The target is a DUF5818 domain-containing protein from Sphingosinicella, possibly a single domain of it.

Target sequence: MARRVTDTGLLLRSETGLVLRRDDGGTWQLDAPRSAEALVGRRVRITAWRTGFDRLSVADVTPG

Starting nanobody, numbered sequentially along the chain: QVQLVESGGGLVQAGGSLRLSCAASGSIDGVIQEGWYRQAPGKQRELVATISSNGRTDYADSVKGRFTISRDNAKNTVYLQMNSLKPEDTAVYYCRHLILDGVTIFRYWGQGTQVTVSS

Here is the predicted structure of the unmutated complex.
């Protein structure tokens, strides 16, 4: 039962993939397209499907 | 380098309570989230509760209303108060910290503490 999520925050790297540090203080563990690596260190907006408690499958990542 | 040590596990009857502690030593600069995970025999490790650096807490549905995560910054210690314990809460409980350095998040885990809830 994946739900659609749109969120913003700082895009970070971890050993298990990308992480969004959310503006509200939480975190999302991301399964993201490889192209998203170029945005690490930047504030981004994501559109994704929620696949777990703290996990998203990302459809789109843009600066902003 | 940070080291995490859990304590407070044990055997308890259903309906009882336990308080787990996770003491951090070494550098905790850059911690953005602390959390508790658990792993029951034959199951995958699952997230139980998290607390962020700004105080936001999140809980798995299975523990909401029964478990409370908190932090004592003076002691570099995170707690999990577990009330109304059920046999299905039986697991090894692990403390985990996320530490940000630059643009990279590092994960640190404790050794685990056993919680066993008998009927």
């Amino acid at each position: 039962m994946a739900r659609r999520v749109t969120d913003t925050g700082l895009l970070l790297r971890s050993e298990t993939g990308l992480v969004l540090r959310r503006d509200d203080g939480g975190t999302w563990q991301l399964d993201a397209p490889r192209s998203a690596e170029a945005l690490v260190g930047r504030r981004v907006r994501i559109t994704a499907w929620r696949t777990g408690f703290d996990r998203l499958s990302v459809a789109d990542v843009t600066p902003g | 380098q940070v080291q995490l040590v859990e304590s407070g596990g044990g055997l308890v009857q259903a309906g009882g309570s336990l308080r787990l502690s996770c003491a951090a030593s070494g550098s905790i600069d850059g911690v953005i989230q602390e959390g508790w995970y658990r792993q029951a025999p034959g199951k995958q490790r699952e997230l139980v509760a998290t607390i962020s650096s700004n105080g936001r807490t999140d809980y798995a549905d299975s523990v909401k209303g029964r478990f409370t995560i908190s932090r004592d910054n003076a002691k570099n210690t995170v707690y999990l108060q577990m009330n109304s314990l059920k046999p299905e809460d039986t697991a090894v409980y692990y403390c985990r910290h996320l530490i940000l350095d630059g643009v990279t998040i590092f994960r640190y885990w404790g050794q685990g503490t056993q919680v066993t809830v008998s009927s």

The structures here are all computed, so every effect on binding is a prediction rather than a measurement.

What does p.Leu100Tyr do in the binder's CDR3? Predicted binding is much weaker. Leu100 rests against the target's Leu12, and tyrosine still does, but the loop's other contacts shift. The binder's Val103 loses its backbone hydrogen bond with the target's Arg13 and its contact with Val40 and Gly41, while binder residues 104 to 106 find new contacts around the target's Ser14 and Glu15. The larger ring seems to push CDR3 into a poorer arrangement. The starting design remains the running best.

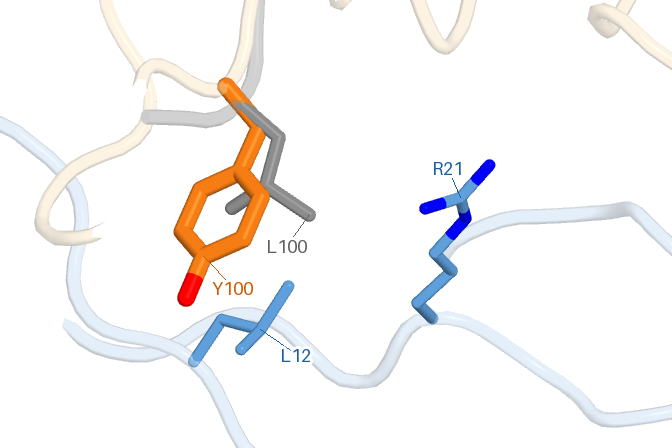
Position 100 in p.Leu100Tyr near the target's Leu12 and Arg21, with the old side chain gray, the new one orange and target residues blue. Throughout, dashed lines are the polar contacts of just the one model drawn; the description keeps to bonds found in a majority of the models.

How does p.Tyr59Phe + p.Arg107Lys, spanning CDR2 and CDR3, fare? The predicted effect is negative, and neither mutation is kept. Binder position 59 only grazes the target's Phe53, with or without its hydroxyl. At 107, arginine hydrogen bonds to the target's Ser14, Thr16 and Gln29, whereas lysine, with its smaller charged head, misses Ser14. That lost contact is a plausible cause, though this step cannot separate the two mutations.

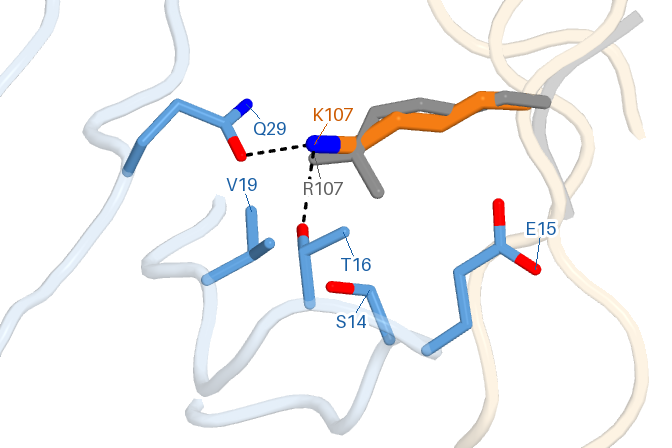
The p.Arg107Lys site with the target's Ser14, Glu15, Thr16, Val19 and Gln29.

What comes of a larger side chain in CDR3, with p.Leu98Trp? Predicted binding is stronger, and this design becomes the running best. Leucine and tryptophan both lie at the fringe of the target's Thr27, and elsewhere the binder's Ser52 actually loses a hydrogen bond to the backbone of the target's Gly25. The contacts do not explain the gain. The broad indole ring may help support the binder's own loop, but that is conjecture.

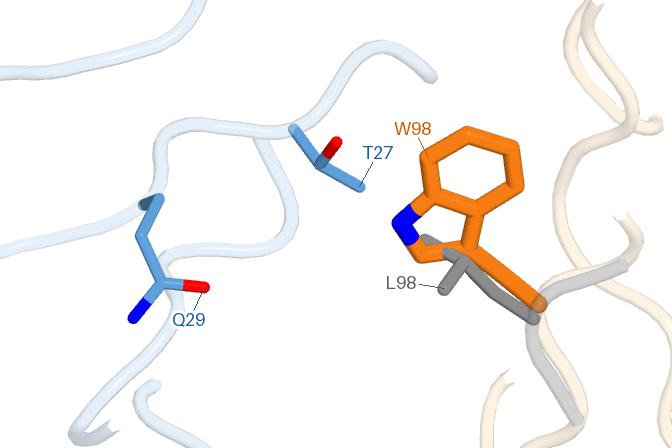
The p.Leu98Trp mutation beside the target's Thr27 and Gln29.

What happens when p.Arg56Asn removes a charge from CDR2? The design's predicted binding is weaker, so Arg56 stays. The arginine lies against the target's Asp24 and forms a salt bridge with it, although it also comes close to the like charge of the target's Arg22. Asparagine escapes that repulsion but offers only a hydrogen bond to the Asp24 backbone. The long side chain's reach and charge appear to be worth more than they cost.

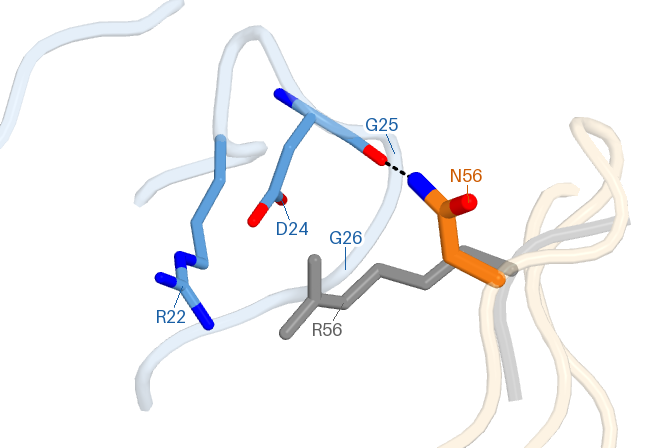
Binder position 56 in p.Arg56Asn, with the target's Arg22, Asp24, Gly25 and Gly26.

And p.Asn54Asp, nearby in the same loop? This mutation has a negative predicted effect and is dropped. In the running best, Asn54 lightly touches the target's Asp24 and Gly25, while aspartate keeps only the brush with Gly25. The two side chains are nearly the same shape, so the likely difference is chemical: aspartate brings a negative charge toward an acidic residue and lacks the amide that can donate a hydrogen bond.

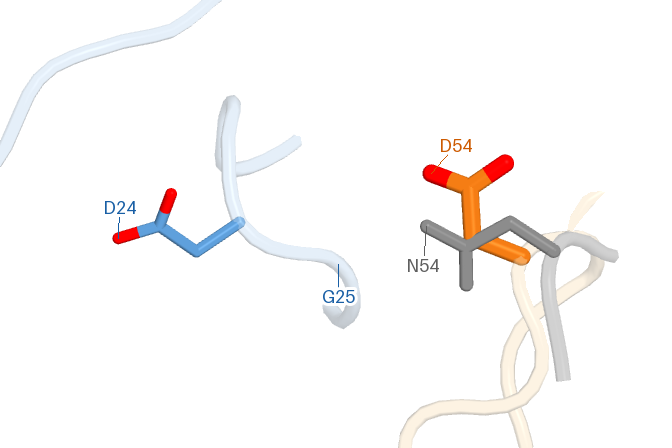
A close view of p.Asn54Asp and the target's Asp24 and Gly25.

What about p.Ser53Asn, also in CDR2? Predicted binding is essentially unchanged. The binder's Ser53 now makes only glancing contact with the target's Arg21, and asparagine does the same. Exchanging one neutral polar side chain for another creates no new interaction here, and the running best keeps its serine.

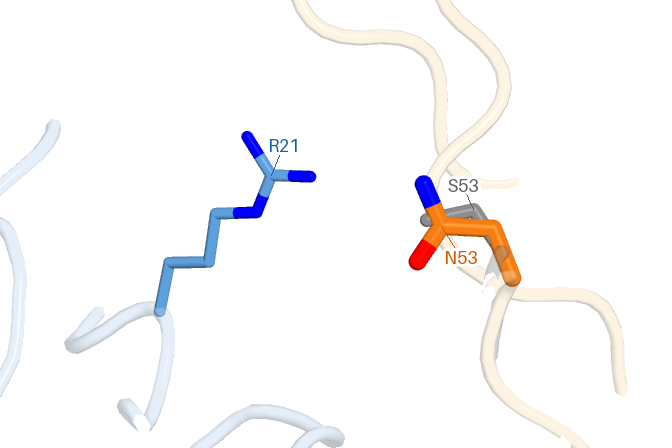
The p.Ser53Asn site next to the target's Arg21.

How does a positive charge from p.Tyr59Arg play out? The predicted effect is neutral, and the mutation is not carried forward. Like tyrosine, arginine at this CDR2 position just skims the target's Phe53. Arginine can interact favorably with an aromatic ring, but here it seems too peripheral to do so.

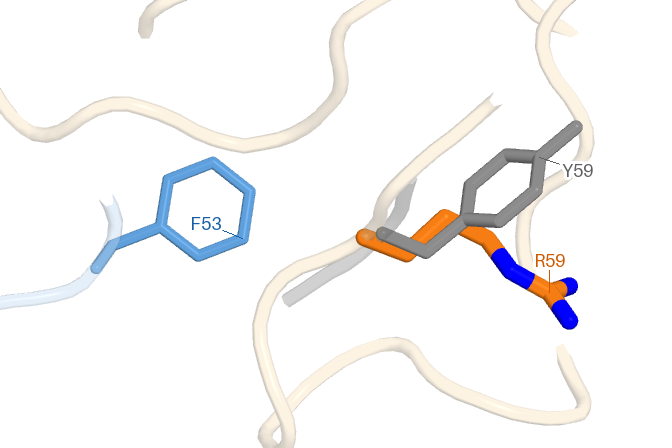
Binder position 59 in p.Tyr59Arg, alongside the target's Phe53.

What follows from swapping isomers in CDR1, with p.Ile32Leu? Predicted binding becomes far weaker, so Ile32 is retained. Both side chains lean on the target's Arg21, whose long stem offers a surface for nonpolar contact. The visible loss is elsewhere, as the binder's Asp58 comes away from the target's Phe53. Isoleucine branches closer to the backbone than leucine, and moving the branch may alter how the binder sits, although the contacts only partly account for so large a drop.

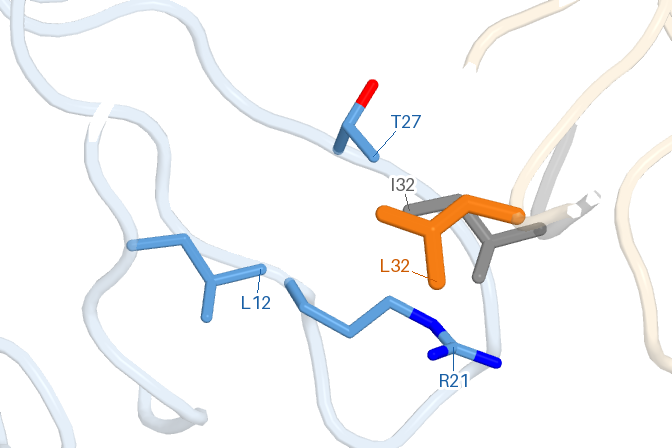
The p.Ile32Leu mutation with the target's Leu12, Arg21 and Thr27.

Where does p.Ser53Asp + p.Ile105Val lead? Together they have a positive predicted effect, and both enter the running best. In CDR2, the binder's Asp53 turns a faint contact with the target's Arg21 into a salt bridge. In CDR3, Val105 does what isoleucine did with a slightly smaller side chain, nestling against the target's Leu12 and Val19 and pairing backbone to backbone with Arg13. The salt bridge is the more visible change, but this step alone cannot assign the gain to either mutation.

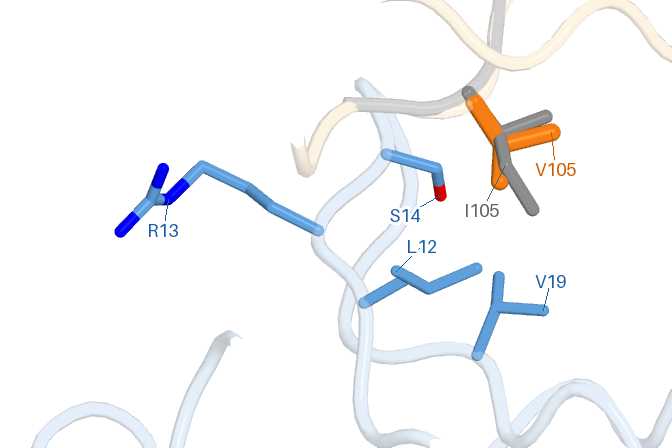
The p.Ile105Val site among the target's Leu12, Arg13, Ser14 and Val19.

What is the result of p.Gln33Glu in CDR1? Predicted binding is weaker, and the running best keeps glutamine. Gln33 lies along the target's Thr27 and hydrogen bonds to both its side chain and its backbone. Glutamate keeps the side-chain bond but loses the backbone one, resting against the target's Gly26 instead. An amide can both donate and accept hydrogen bonds, while a carboxylate only accepts, which probably makes glutamine the better match for this strand.

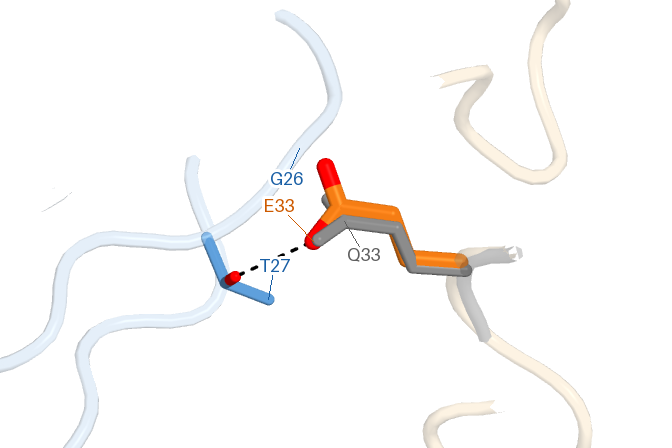
A close view of p.Gln33Glu with the target's Gly26 and Thr27.

What does a smaller ring do in CDR2, with p.Tyr59His? The predicted effect is negligible. Histidine has the same marginal contact with the target's Phe53 as tyrosine, so its different size and polarity have little to act on. Tyr59 stays in place.

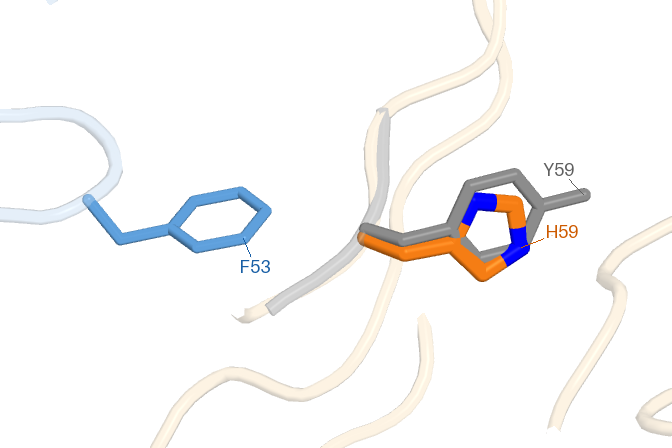
The p.Tyr59His mutation near the target's Phe53.

And with no ring at all, as in p.Tyr59Asn? Predicted binding holds level, leaving the running best as it is. Asparagine, too, scarcely reaches the target's Phe53. With arginine, histidine and asparagine all tolerated, binder position 59 looks like a bystander. This also makes Lys107 the likelier cause of the earlier paired loss, without proving it.

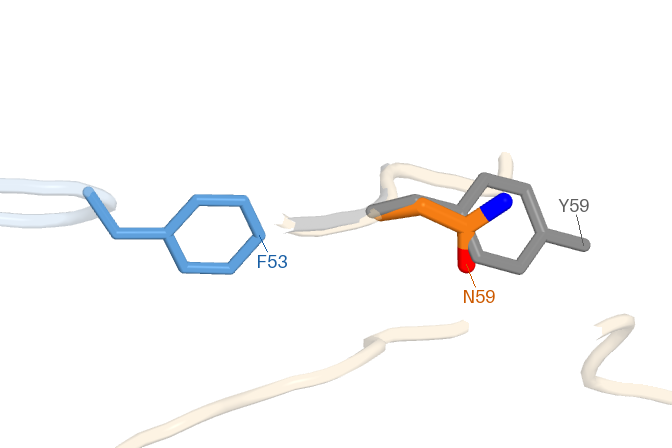
Binder position 59 in p.Tyr59Asn, with the target's Phe53.

How does CDR3 respond to p.Val103Phe? There is no clear change in predicted binding, and valine is kept. Val103 touches the target's Val40, whereas phenylalanine settles against Leu12 and Gly41. Both preserve the backbone hydrogen bond with the target's Arg13. This looks like an even exchange of nonpolar contacts around a backbone interaction that either residue can supply.

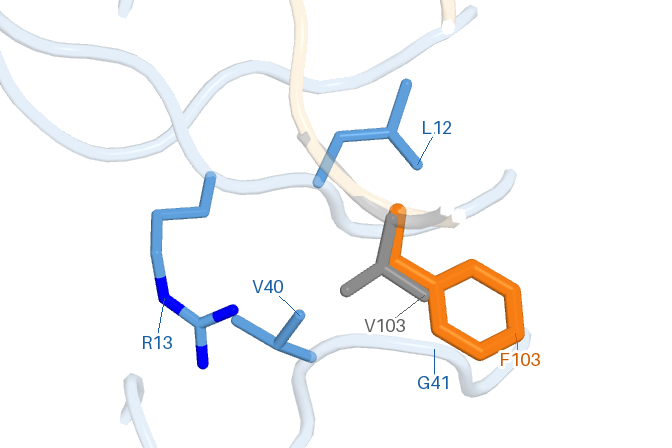
The p.Val103Phe site with the target's Leu12, Arg13, Val40 and Gly41.

What does p.Thr50Arg bring to CDR2? Its predicted effect is about nil. Thr50 hardly reaches the target's Phe53, while the longer arginine lies against that ring and hydrogen bonds to the backbone of the target's Thr27. It also places a positive charge near the target's Arg22. The new contacts and the repulsion may cancel, and the mutation is not adopted.

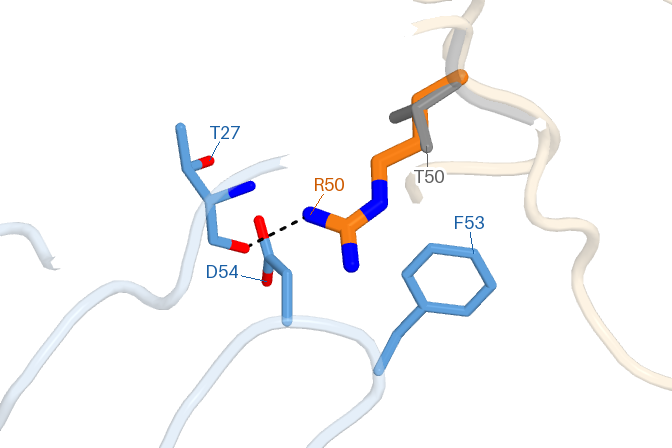
The p.Thr50Arg mutation with the target's Thr27, Phe53 and Asp54.

What happens with glycines in CDR1 and CDR3, from p.Ile32Gly + p.Val103Gly? Predicted binding is much weaker, and the pair is discarded. The model cannot place this variant on the target with confidence, so its contacts are unknown. In the running best, Ile32 leans on the target's Arg21, and Val103 touches Val40 while bonding to the Arg13 backbone. Glycine removes both side chains and allows the loops more freedom. Either mutation, or both, could be responsible.

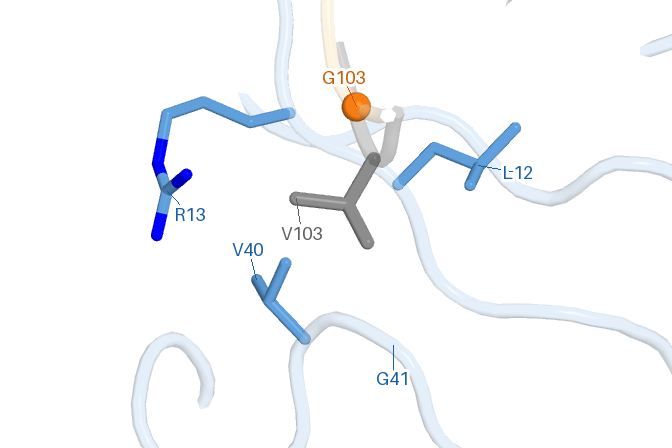
The p.Val103Gly site, with the variant laid onto the earlier design's pose, near the target's Leu12, Arg13, Val40 and Gly41.

What about trimming a CDR3 side chain with p.Thr104Ala? The predicted effect is negative, so Thr104 remains. Threonine and alanine both make only slight contact with the target's Arg13, which leaves the loss unexplained by contacts. One possibility is that threonine, which favors an extended backbone, helps position the binder's neighboring Val103 and Val105 for pairing with that strand.

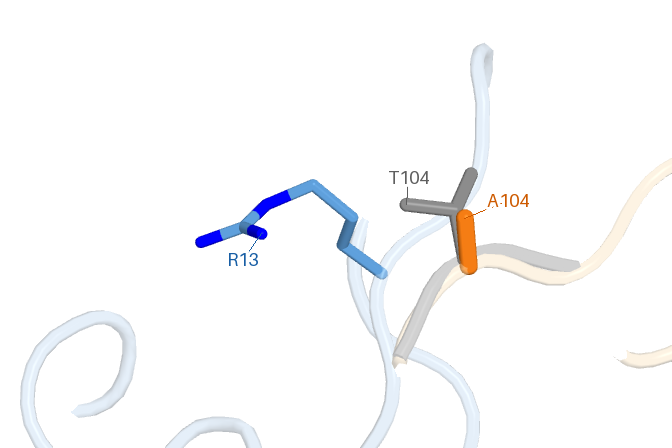
Binder position 104 in p.Thr104Ala, beside the target's Arg13.

How does an aromatic ring fare in CDR3, with p.Arg107Phe? Predicted binding is stronger, and the mutation joins the running best. Arginine's hydrogen bonds to the target's Ser14, Thr16 and Gln29 give way to a ring lying against the loop formed by Ser14, Glu15 and Thr16. Surface hydrogen bonds compete with water, so covering this loop with a flat, rigid side chain may be worth more. That would also fit the earlier result with lysine, which offers neither a ring nor all of arginine's bonds.

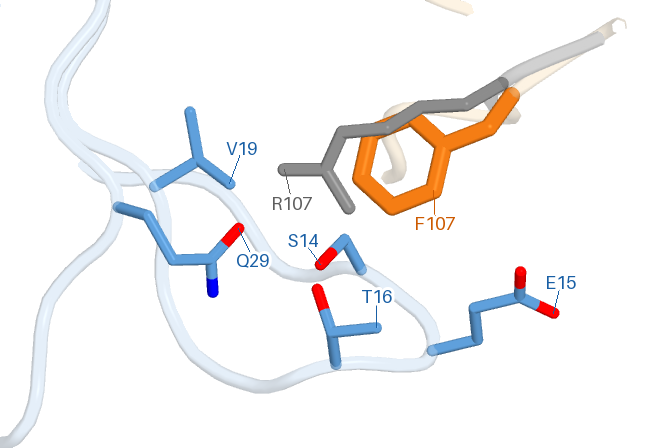
The p.Arg107Phe mutation with the target's Ser14, Glu15, Thr16, Val19 and Gln29.

What does p.Asp53Gly do in CDR2? Predicted binding stays about the same, and the running best keeps aspartate. The salt bridge to the target's Arg21 disappears, and glycine makes no consistent contact in its place. The bridge therefore seems dispensable in this design, in keeping with the earlier indifference between serine and asparagine. It is a reason not to credit Asp53 alone for the paired gain, although Val105 is never tested by itself.

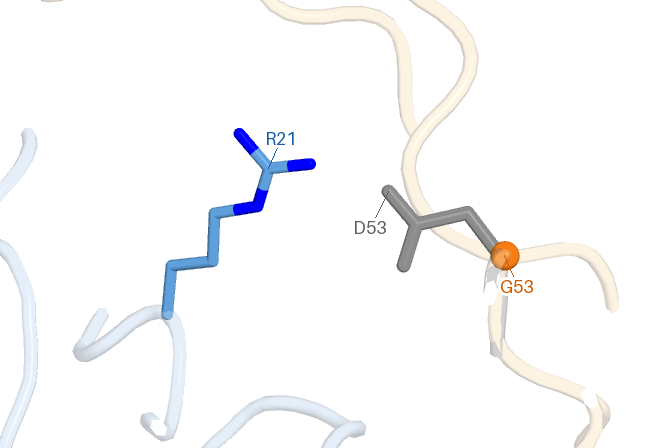
The p.Asp53Gly site next to the target's Arg21.

The best design overall carries p.Ser53Asp + p.Leu98Trp + p.Ile105Val + p.Arg107Phe. Its predicted binding is much stronger than that of the starting nanobody, and its interface is modeled with confidence.

Final sequence: QVQLVESGGGLVQAGGSLRLSCAASGSIDGVIQEGWYRQAPGKQRELVATISDNGRTDYADSVKGRFTISRDNAKNTVYLQMNSLKPEDTAVYYCRHWILDGVTVFFYWGQGTQVTVSS

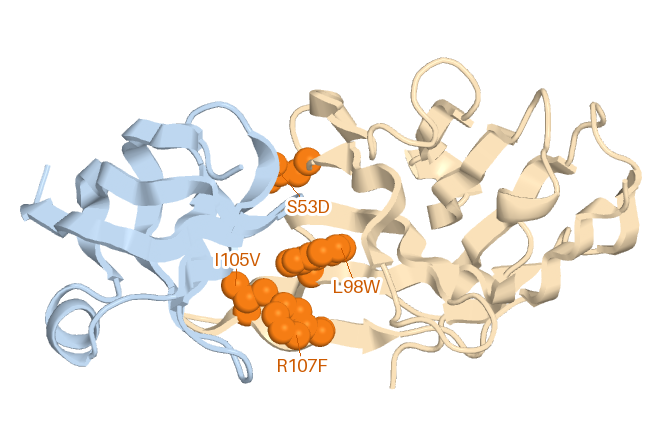
The whole final complex, with the target pale blue, the binder pale orange and the side chains that differ from the start as orange spheres.

So what does this target want from a binder? The predictions favor a CDR3 whose backbone pairs with the target's Arg13 through Val103 and Val105, with Leu100 and Val105 covering the target's Leu12. They favor a nonpolar side chain at binder position 103, threonine at 104 and phenylalanine at 107 to lie over the target's loop from Ser14 to Thr16. Tryptophan is preferred to leucine at 98, for reasons the contacts leave open.

In CDR1, the models favor isoleucine at 32 against the target's Arg21, and a glutamine amide at 33 for Thr27. In CDR2 they favor neutral Asn54 by the target's Asp24 and the long Arg56, which in the final model rests on the target's Gly25 without its earlier salt bridge. The binder's Leu47, Asp58 and Ala60 gather around the target's Phe53, though none is varied here. Binder positions 53 and 59 appear permissive, and arginine at 50 brings no net gain.

The largest predicted losses come from tyrosine at binder position 100, leucine at 32, and glycines at 32 and 103 together. The predictions also argue against acids at 33 or 54, asparagine at 56, alanine at 104 and probably lysine at 107.